A protein surface built of helices and lined with leucine, isoleucine, valine and phenylalanine poses a problem of fit. Nonpolar side chains reward a partner that shields them from water, but polar and charged groups lie among them, and burying these has a cost. Such a site is found on an Arc-like DNA binding domain-containing protein from Paracoccaceae, approached here with a 66-residue minibinder. Every structure is a prediction, and every binding outcome is inferred from those predictions without measurement.

Target sequence: MKADALVQFKLMLPAGLKTRVEASADRNRRSLSQEIVWALEERYPAPIEESRKVTLQRLFDHLCAYPDSEQVVEVSGKILHALKDEGRTLTESELNALLVEALGAVQAHEQANKSSRTK

Starting binder sequence: MNLSKEEEKLFKEAEKIAEEAKKKGLGEEIRDKMMKLFDKAKTLREILLVFAYFEVEMYEHYRKLR

A model of the two together, with the target as the first chain:
């Protein structure tokens, strides 16, 4: 079974730590539980899944074939901006959404190139 | 921008490979080096940082050559 199901357990925290985590959760606009989970995922990250490695290979191969593609570089600029300039740390879900957006840009560019041959 | 020490190391390796790519072109040698660099990354954040940096550098380089 994959470890993506939620389970309950009881945790006792030093009062000062709880207060600091609550303040951080408020800044990130998420619950105390979500903040704790985020912190634990940062400390104990899941391994990079094989499907993400295949996606990365496809993105890189497209870069090599079309290094001047404006569609794909626009998404890469968004990624750098998000990682550089946001005032909060991105979650795994947010990072994965950026990866999916990059793949979508590659697929759109490839489709546009192929359709010119049929019409 | 607040990079960890591991992110800085990966970023510096990506810079070296990007400069090499500008001189040699985007062939199999550069692809193999970048795939090995991605295998060193431990997090999705590290992968995306390295990929996006490399993409932007190559775009700027090749846009100037056209």
């Amino acid at each position: 079974m994959k470890a993506d199901a939620l389970v309950q357990f009881k945790l006792m925290l030093p009062a000062g730590l709880k207060t600091r985590v609550e303040a951080s959760a408020d800044r990130n606009r998420r619950s105390l539980s979500q903040e704790i989970v985020w912190a634990l995922e940062e400390r104990y990250p899941a391994p990079i899944e094989e499907s993400r490695k295949v996606t990365l290979q496809r993105l890189f191969d497209h870069l090599c074939a079309y290094p001047d593609s404006e569609q794909v570089v626009e998404v890469s600029g968004k990624i750098l901006h998000a990682l550089k300039d946001e005032g909060r740390t991105l979650t795994e879900s947010e990072l994965n959404a950026l990866l999916v957006e990059a793949l979508g840009a590659v697929q759109a560019h490839e489709q546009a190139n192929k359709s010119s041959r049929t019409k | 921008m607040n990079l960890s020490k591991e992110e800085e190391k990966l970023f510096k390796e990506a810079e070296k490979i990007a400069e090499e790519a500008k001189k040699k072109g985007l062939g199999e040698e550069i692809r193999d080096k970048m795939m090995k660099l991605f295998d060193k990354a431990k997090t999705l954040r590290e992968i995306l940082l390295v990929f996006a940096y490399f993409e932007v550098e190559m775009y700027e380089h090749y846009r100037k050559l056209r």

The binder lays its third helix along the target, from the target's Leu95 at one end to its Pro67 at the other, while the second helix covers the target's Phe60. All substitutions are in the binder. Each mutant is made from, and compared with, the working design, meaning the best one so far.

In this binder, Met35Tyr is predicted to reduce binding. Met35, in the second helix, rests against the target's Gln57 and Phe60. Tyrosine keeps these contacts and adds a hydrogen bond to the target's Asp61, but the binder's Phe38 and Phe51 both lose the target's Leu56. The rigid ring may gain its polar bond at the expense of nearby packing.

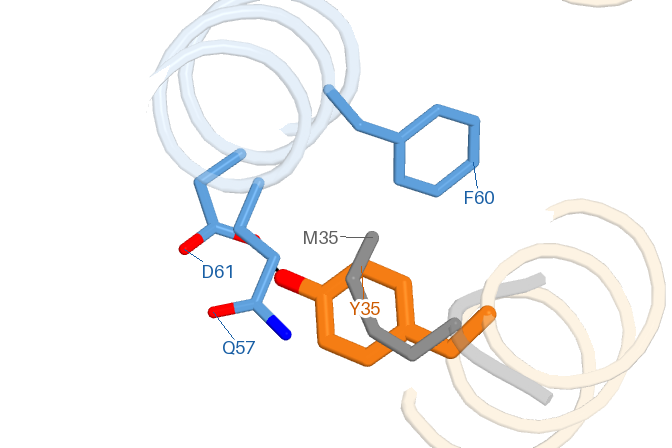
Met35Tyr beside the target's Gln57, Phe60 and Asp61, with the old side chain in gray, the new one in orange and target residues in blue. Throughout, dashed lines are the polar contacts of just the one model drawn; some don't hold up in repeat predictions, and the text doesn't count them.

The computed consequence of Phe54Met is preserved binding. The third-helix phenylalanine lies against the target's Phe60 and Leu63, whereas methionine only grazes Leu63. Small gains and losses elsewhere may balance out. Phe54 stays.

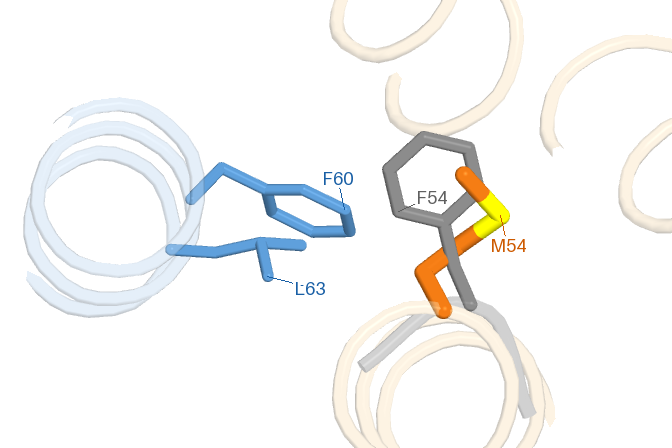
Phe54Met with the target's Phe60 and Leu63.

Leu44Tyr is expected to weaken binding to the target. At the start of the third helix, leucine meets the target's Leu95 and Asn96. Tyrosine keeps Leu95 and trades Asn96 for Arg52 and Leu99. The contacts give no clear cause, though a compact aliphatic group may fit better here.

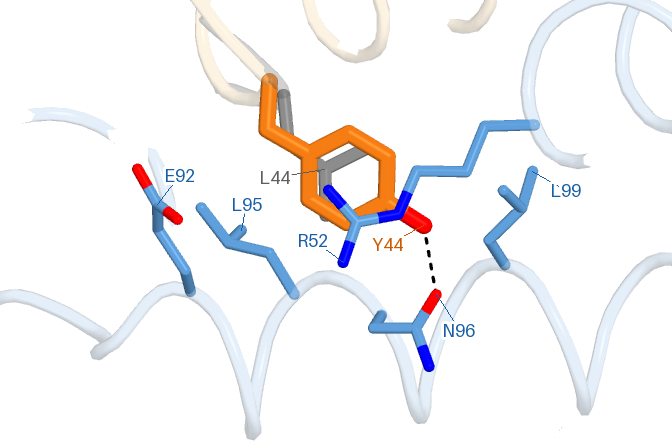
Leu44Tyr amid the target's Arg52, Glu92, Leu95, Asn96 and Leu99.

Arg66Gln is classed by prediction as affinity-preserving. Neither side chain makes lasting contact with the target from the binder's C-terminus, which probably explains why the charge matters little. Arginine is retained.

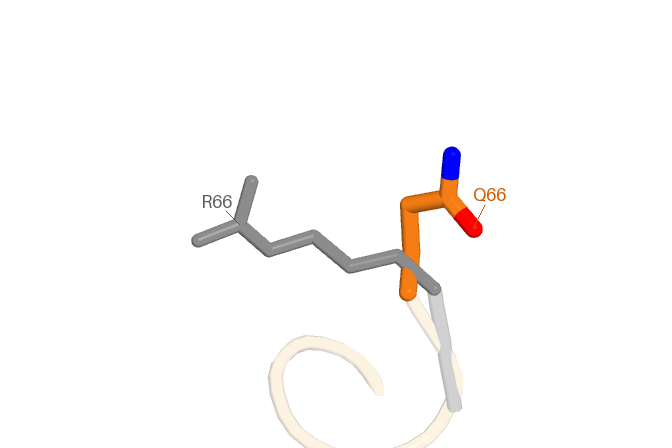
Arg66Gln, with no target residue near enough to draw.

With Arg31Gln, modelled binding is about unchanged from the working design. Arg31, in the second helix, lies on the target's Phe60 and forms a salt bridge with its Asp61. Glutamine gives up the bridge, keeps Phe60 and reaches Cys64. The ion pair appears dispensable, perhaps because water competes for both charges, but the substitution brings no advantage and is not kept.

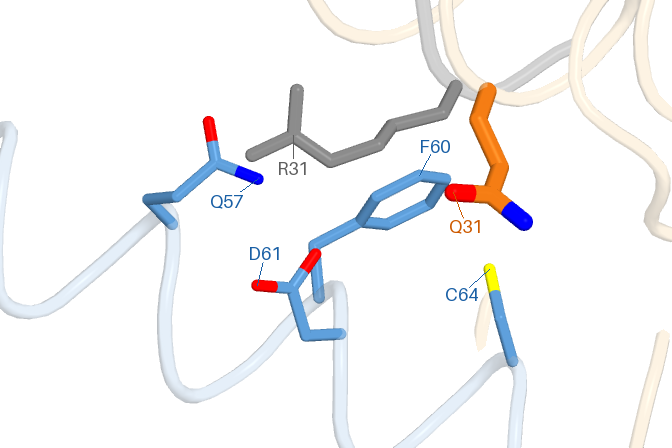
Arg31Gln near the target's Gln57, Phe60, Asp61 and Cys64.

Phe51Ser lowers this binder's predicted affinity. From the middle of the third helix, the phenyl ring nestles against the target's Leu56, Leu59 and Phe60. Serine holds on to none of them, and probably leaves a hollow in the nonpolar center of the interface.

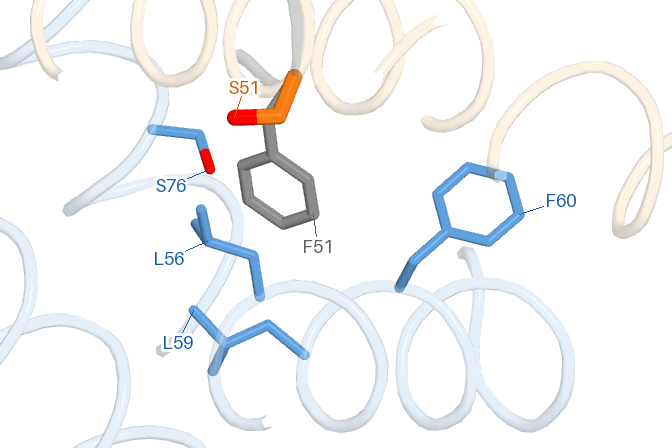
Phe51Ser with the target's Leu56, Leu59, Phe60 and Ser76.

The predicted consequence of Phe51Pro is greatly weakened binding. No reliable bound arrangement emerges, so there are no new contacts to examine. Proline removes the same ring and also lacks the backbone NH that a helix needs, so it may distort the main binding helix.

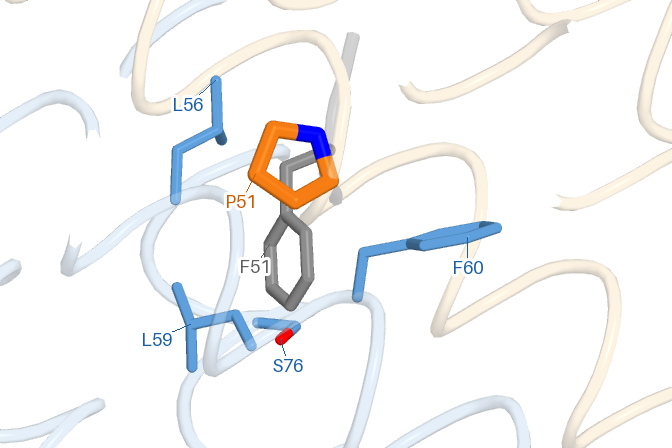
Phe51Pro with the target's Leu56, Leu59, Phe60 and Ser76.

Leu26Gly weakens computed binding to the target. Leu26 extends from the loop before the second helix to cover the target's Cys64 and Pro67. Glycine has no side chain to do so, and the binder's Phe51, Phe54 and Tyr59 each lose some contact too. The leucine seems to steady this edge of the complex.

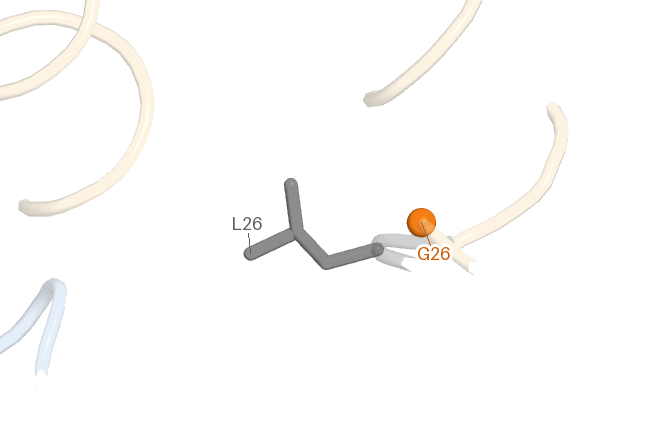
Leu26Gly, with the old binder overlaid on the new pose and no target residue close enough to show.

Glu55Ser is predicted to be affinity-enhancing. The third-helix glutamate presses against the target's Leu63, Val72, Val73 and Ser76, largely nonpolar company for a carboxylate. Serine keeps Leu63 and forms a hydrogen bond with Ser76. It touches less of the target, but plausibly avoids the cost of stripping water from a charge. This mutant becomes the working design.

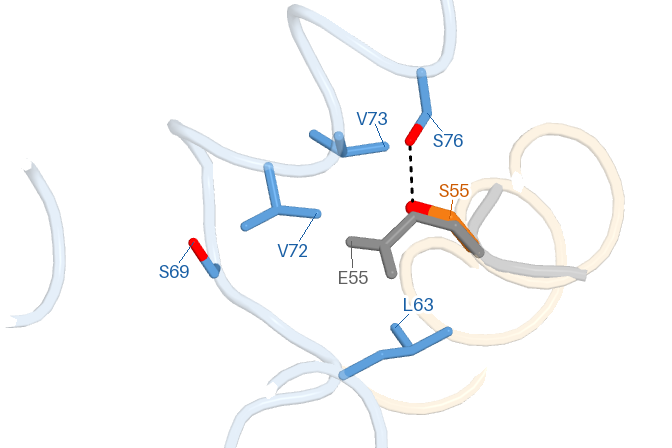
Glu55Ser among the target's Leu63, Ser69, Val72, Val73 and Ser76.

For Phe51Tyr, predicted binding improves on the working design. With Ser55 in place, Phe51 touches the target's Leu59, Phe60 and Leu63 but no longer Leu56. Tyrosine holds all of these and recovers Leu56. No hydrogen bond to the target appears, so fuller packing is the likelier explanation. The working design now carries Phe51Tyr+Glu55Ser.

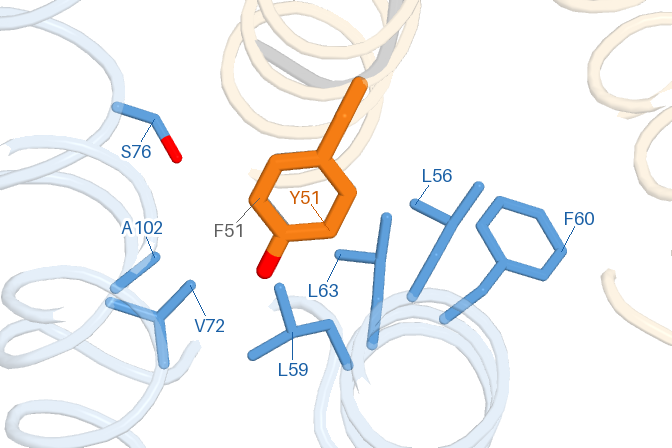
Phe51Tyr surrounded by the target's Leu56, Leu59, Phe60, Leu63, Val72, Ser76 and Ala102.

In this background, Ser55Thr is expected to reduce binding. Threonine touches the target's Leu63, Val72 and Ser76, but the hydrogen bond to Ser76 disappears, and the binder's Tyr51 loses the target's Phe60. The added methyl group may turn the hydroxyl away from its partner, and branching next to the backbone is also less favorable in a helix.

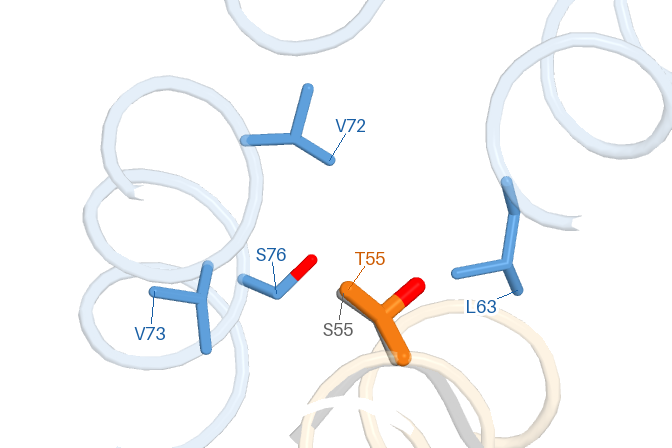
Ser55Thr beside the target's Leu63, Val72, Val73 and Ser76.

The modelled consequence of Val56Ala is little change in binding. Valine, next along the third helix, sits against the target's Ser76 and Leu80, while alanine just brushes Val73 and Leu80. Alanine's greater preference for helices may offset the lost packing. Val56 remains.

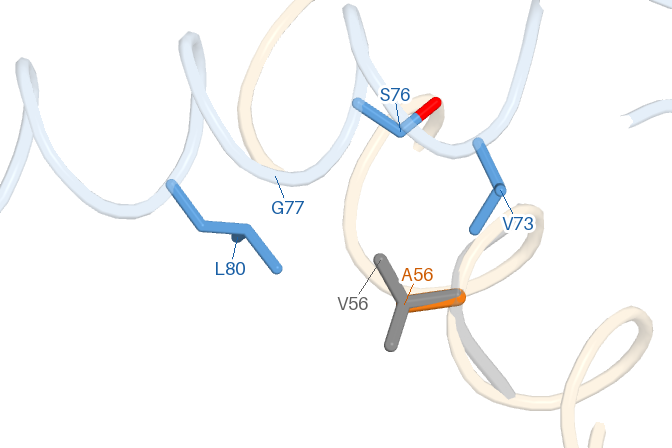
Val56Ala near the target's Val73, Ser76, Gly77 and Leu80.

Glu15Gln leaves predicted binding to the target about the same. This first-helix position has no persistent contact with the target as either acid or amide, and the glutamate is kept.

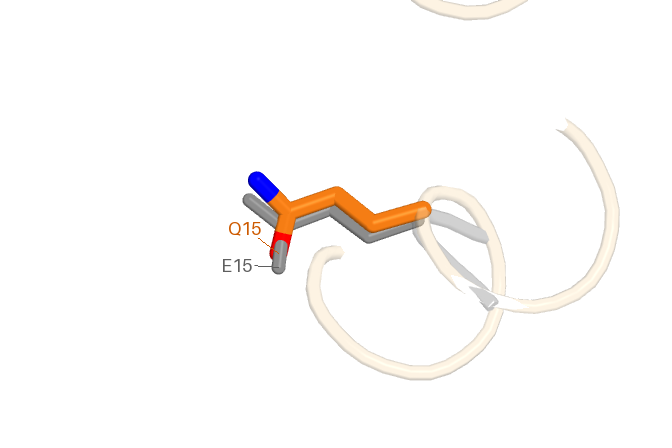
Glu15Gln, too far from the target for any of its residues to be drawn.

Met35Tyr, now combined with Tyr51 and Ser55, is again computed to be affinity-lowering. Here methionine touches only the target's Phe60. Tyrosine adds packing on Gln57 and hydrogen bonds to the Gln57 backbone and to Asp61. However, the binder's Arg31 loses the target's Phe60, and its Phe54 loses Leu63. In both backgrounds, new polar bonds come with disturbed nonpolar packing, suggesting that the flexible methionine is easier to accommodate.

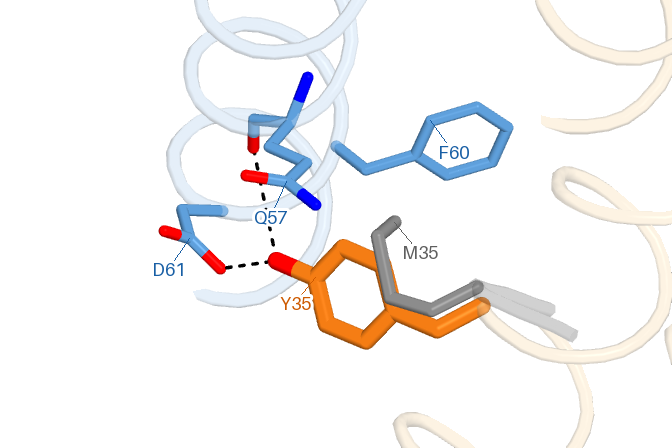
Met35Tyr in the Tyr51 and Ser55 background, with the target's Gln57, Phe60 and Asp61.

With Ala52Tyr, predicted binding falls below that of the working design. Ala52 points from the third helix toward the target's Ser76, Ile79 and Leu80. Tyrosine meets the same residues, but the binder's Val56 parts from the target's Ser76 and Leu80, and its Arg45 from Leu95. The ring probably acts as a wedge where the helices approach closely.

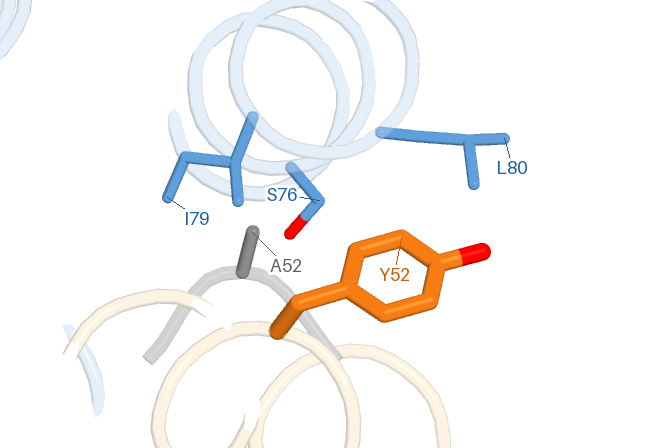
Ala52Tyr against the target's Ser76, Ile79 and Leu80.

In this binder, Tyr53Phe is not expected to alter binding appreciably. Either ring makes only glancing contact with the target's Leu80 from the third helix, so the hydroxyl seems to contribute little. Tyrosine stays.

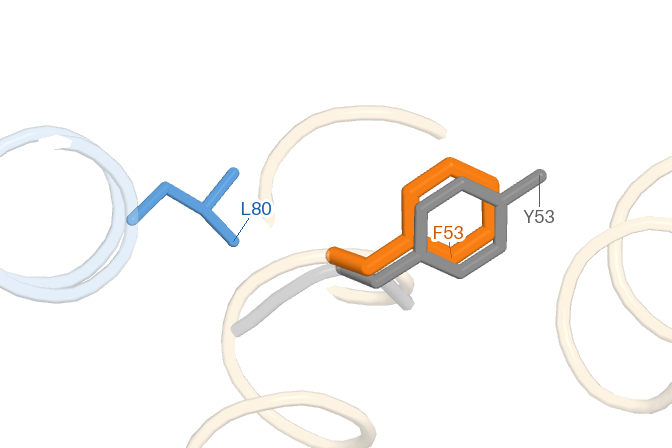
Tyr53Phe beside the target's Leu80.

The computed consequence of Leu26Lys is weaker binding. Lysine keeps the target's Pro67 and forms a hydrogen bond to the backbone of Ala65, but gives up Cys64, and the binder's Phe54 loses the target's Leu63. Like glycine, it appears unable to replace the nonpolar cover that leucine provides.

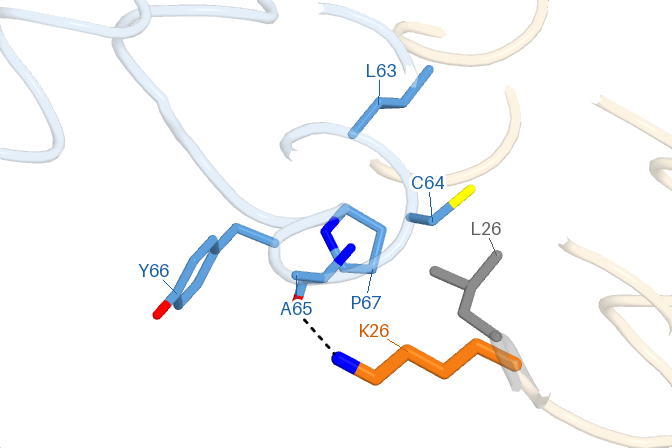
Leu26Lys near the target's Leu63, Cys64, Ala65, Tyr66 and Pro67.

Ala52His is predicted to weaken binding to the target severely. Histidine forms hydrogen bonds to both the backbone and side chain of the target's Ser76 and keeps Leu80, but loses Ile79. Farther along, the binder's Arg45 leaves the target's Leu83 and Leu95, and its Ile47 leaves Ile48. As with tyrosine, bulk probably forces the helices out of alignment, and burying a polar ring may add to the penalty.

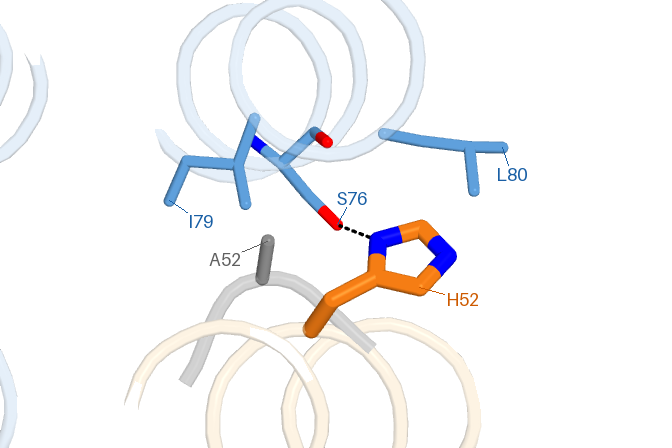
Ala52His against the target's Ser76, Ile79 and Leu80.

The best design overall is therefore Phe51Tyr+Glu55Ser. Its interface is predicted with confidence, and its computed binding is far better than that of the starting binder.

Final binder sequence: MNLSKEEEKLFKEAEKIAEEAKKKGLGEEIRDKMMKLFDKAKTLREILLVYAYFSVEMYEHYRKLR

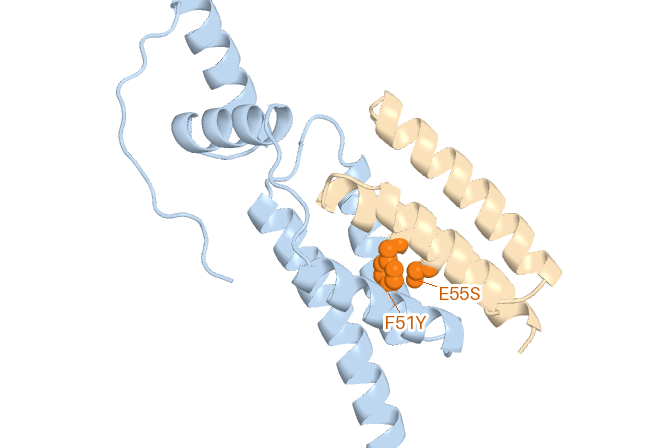
The whole final complex, with the target in pale blue, the binder in pale orange and the substituted side chains, Tyr51 and Ser55, as orange spheres.

For this target, the predictions favor a closely seated, largely nonpolar helix. Binder position 51 is best served by an aromatic ring against the target's Leu56, Leu59, Phe60 and Leu63, with tyrosine preferred when position 55 is serine. That serine suits the target's Ser76 better than glutamate or threonine does. Position 52 favors the small alanine against the target's Ser76, Ile79 and Leu80. Around this center, the models prefer leucine at binder positions 26 and 44 and methionine at 35. The binder's Met34, Phe38, Arg45, Ile47, Leu48, Leu49, Tyr59 and Tyr62 also line the interface, although their preferences are untested. Positions 15, 31, 53, 54, 56 and 66 each tolerate the substitution examined.

The predictions disfavor serine and especially proline at binder position 51, rings at 52, tyrosine at 35 or 44, and glycine or lysine at 26. Above all, they discourage adding a hydrogen bond at the price of the nonpolar fit around it.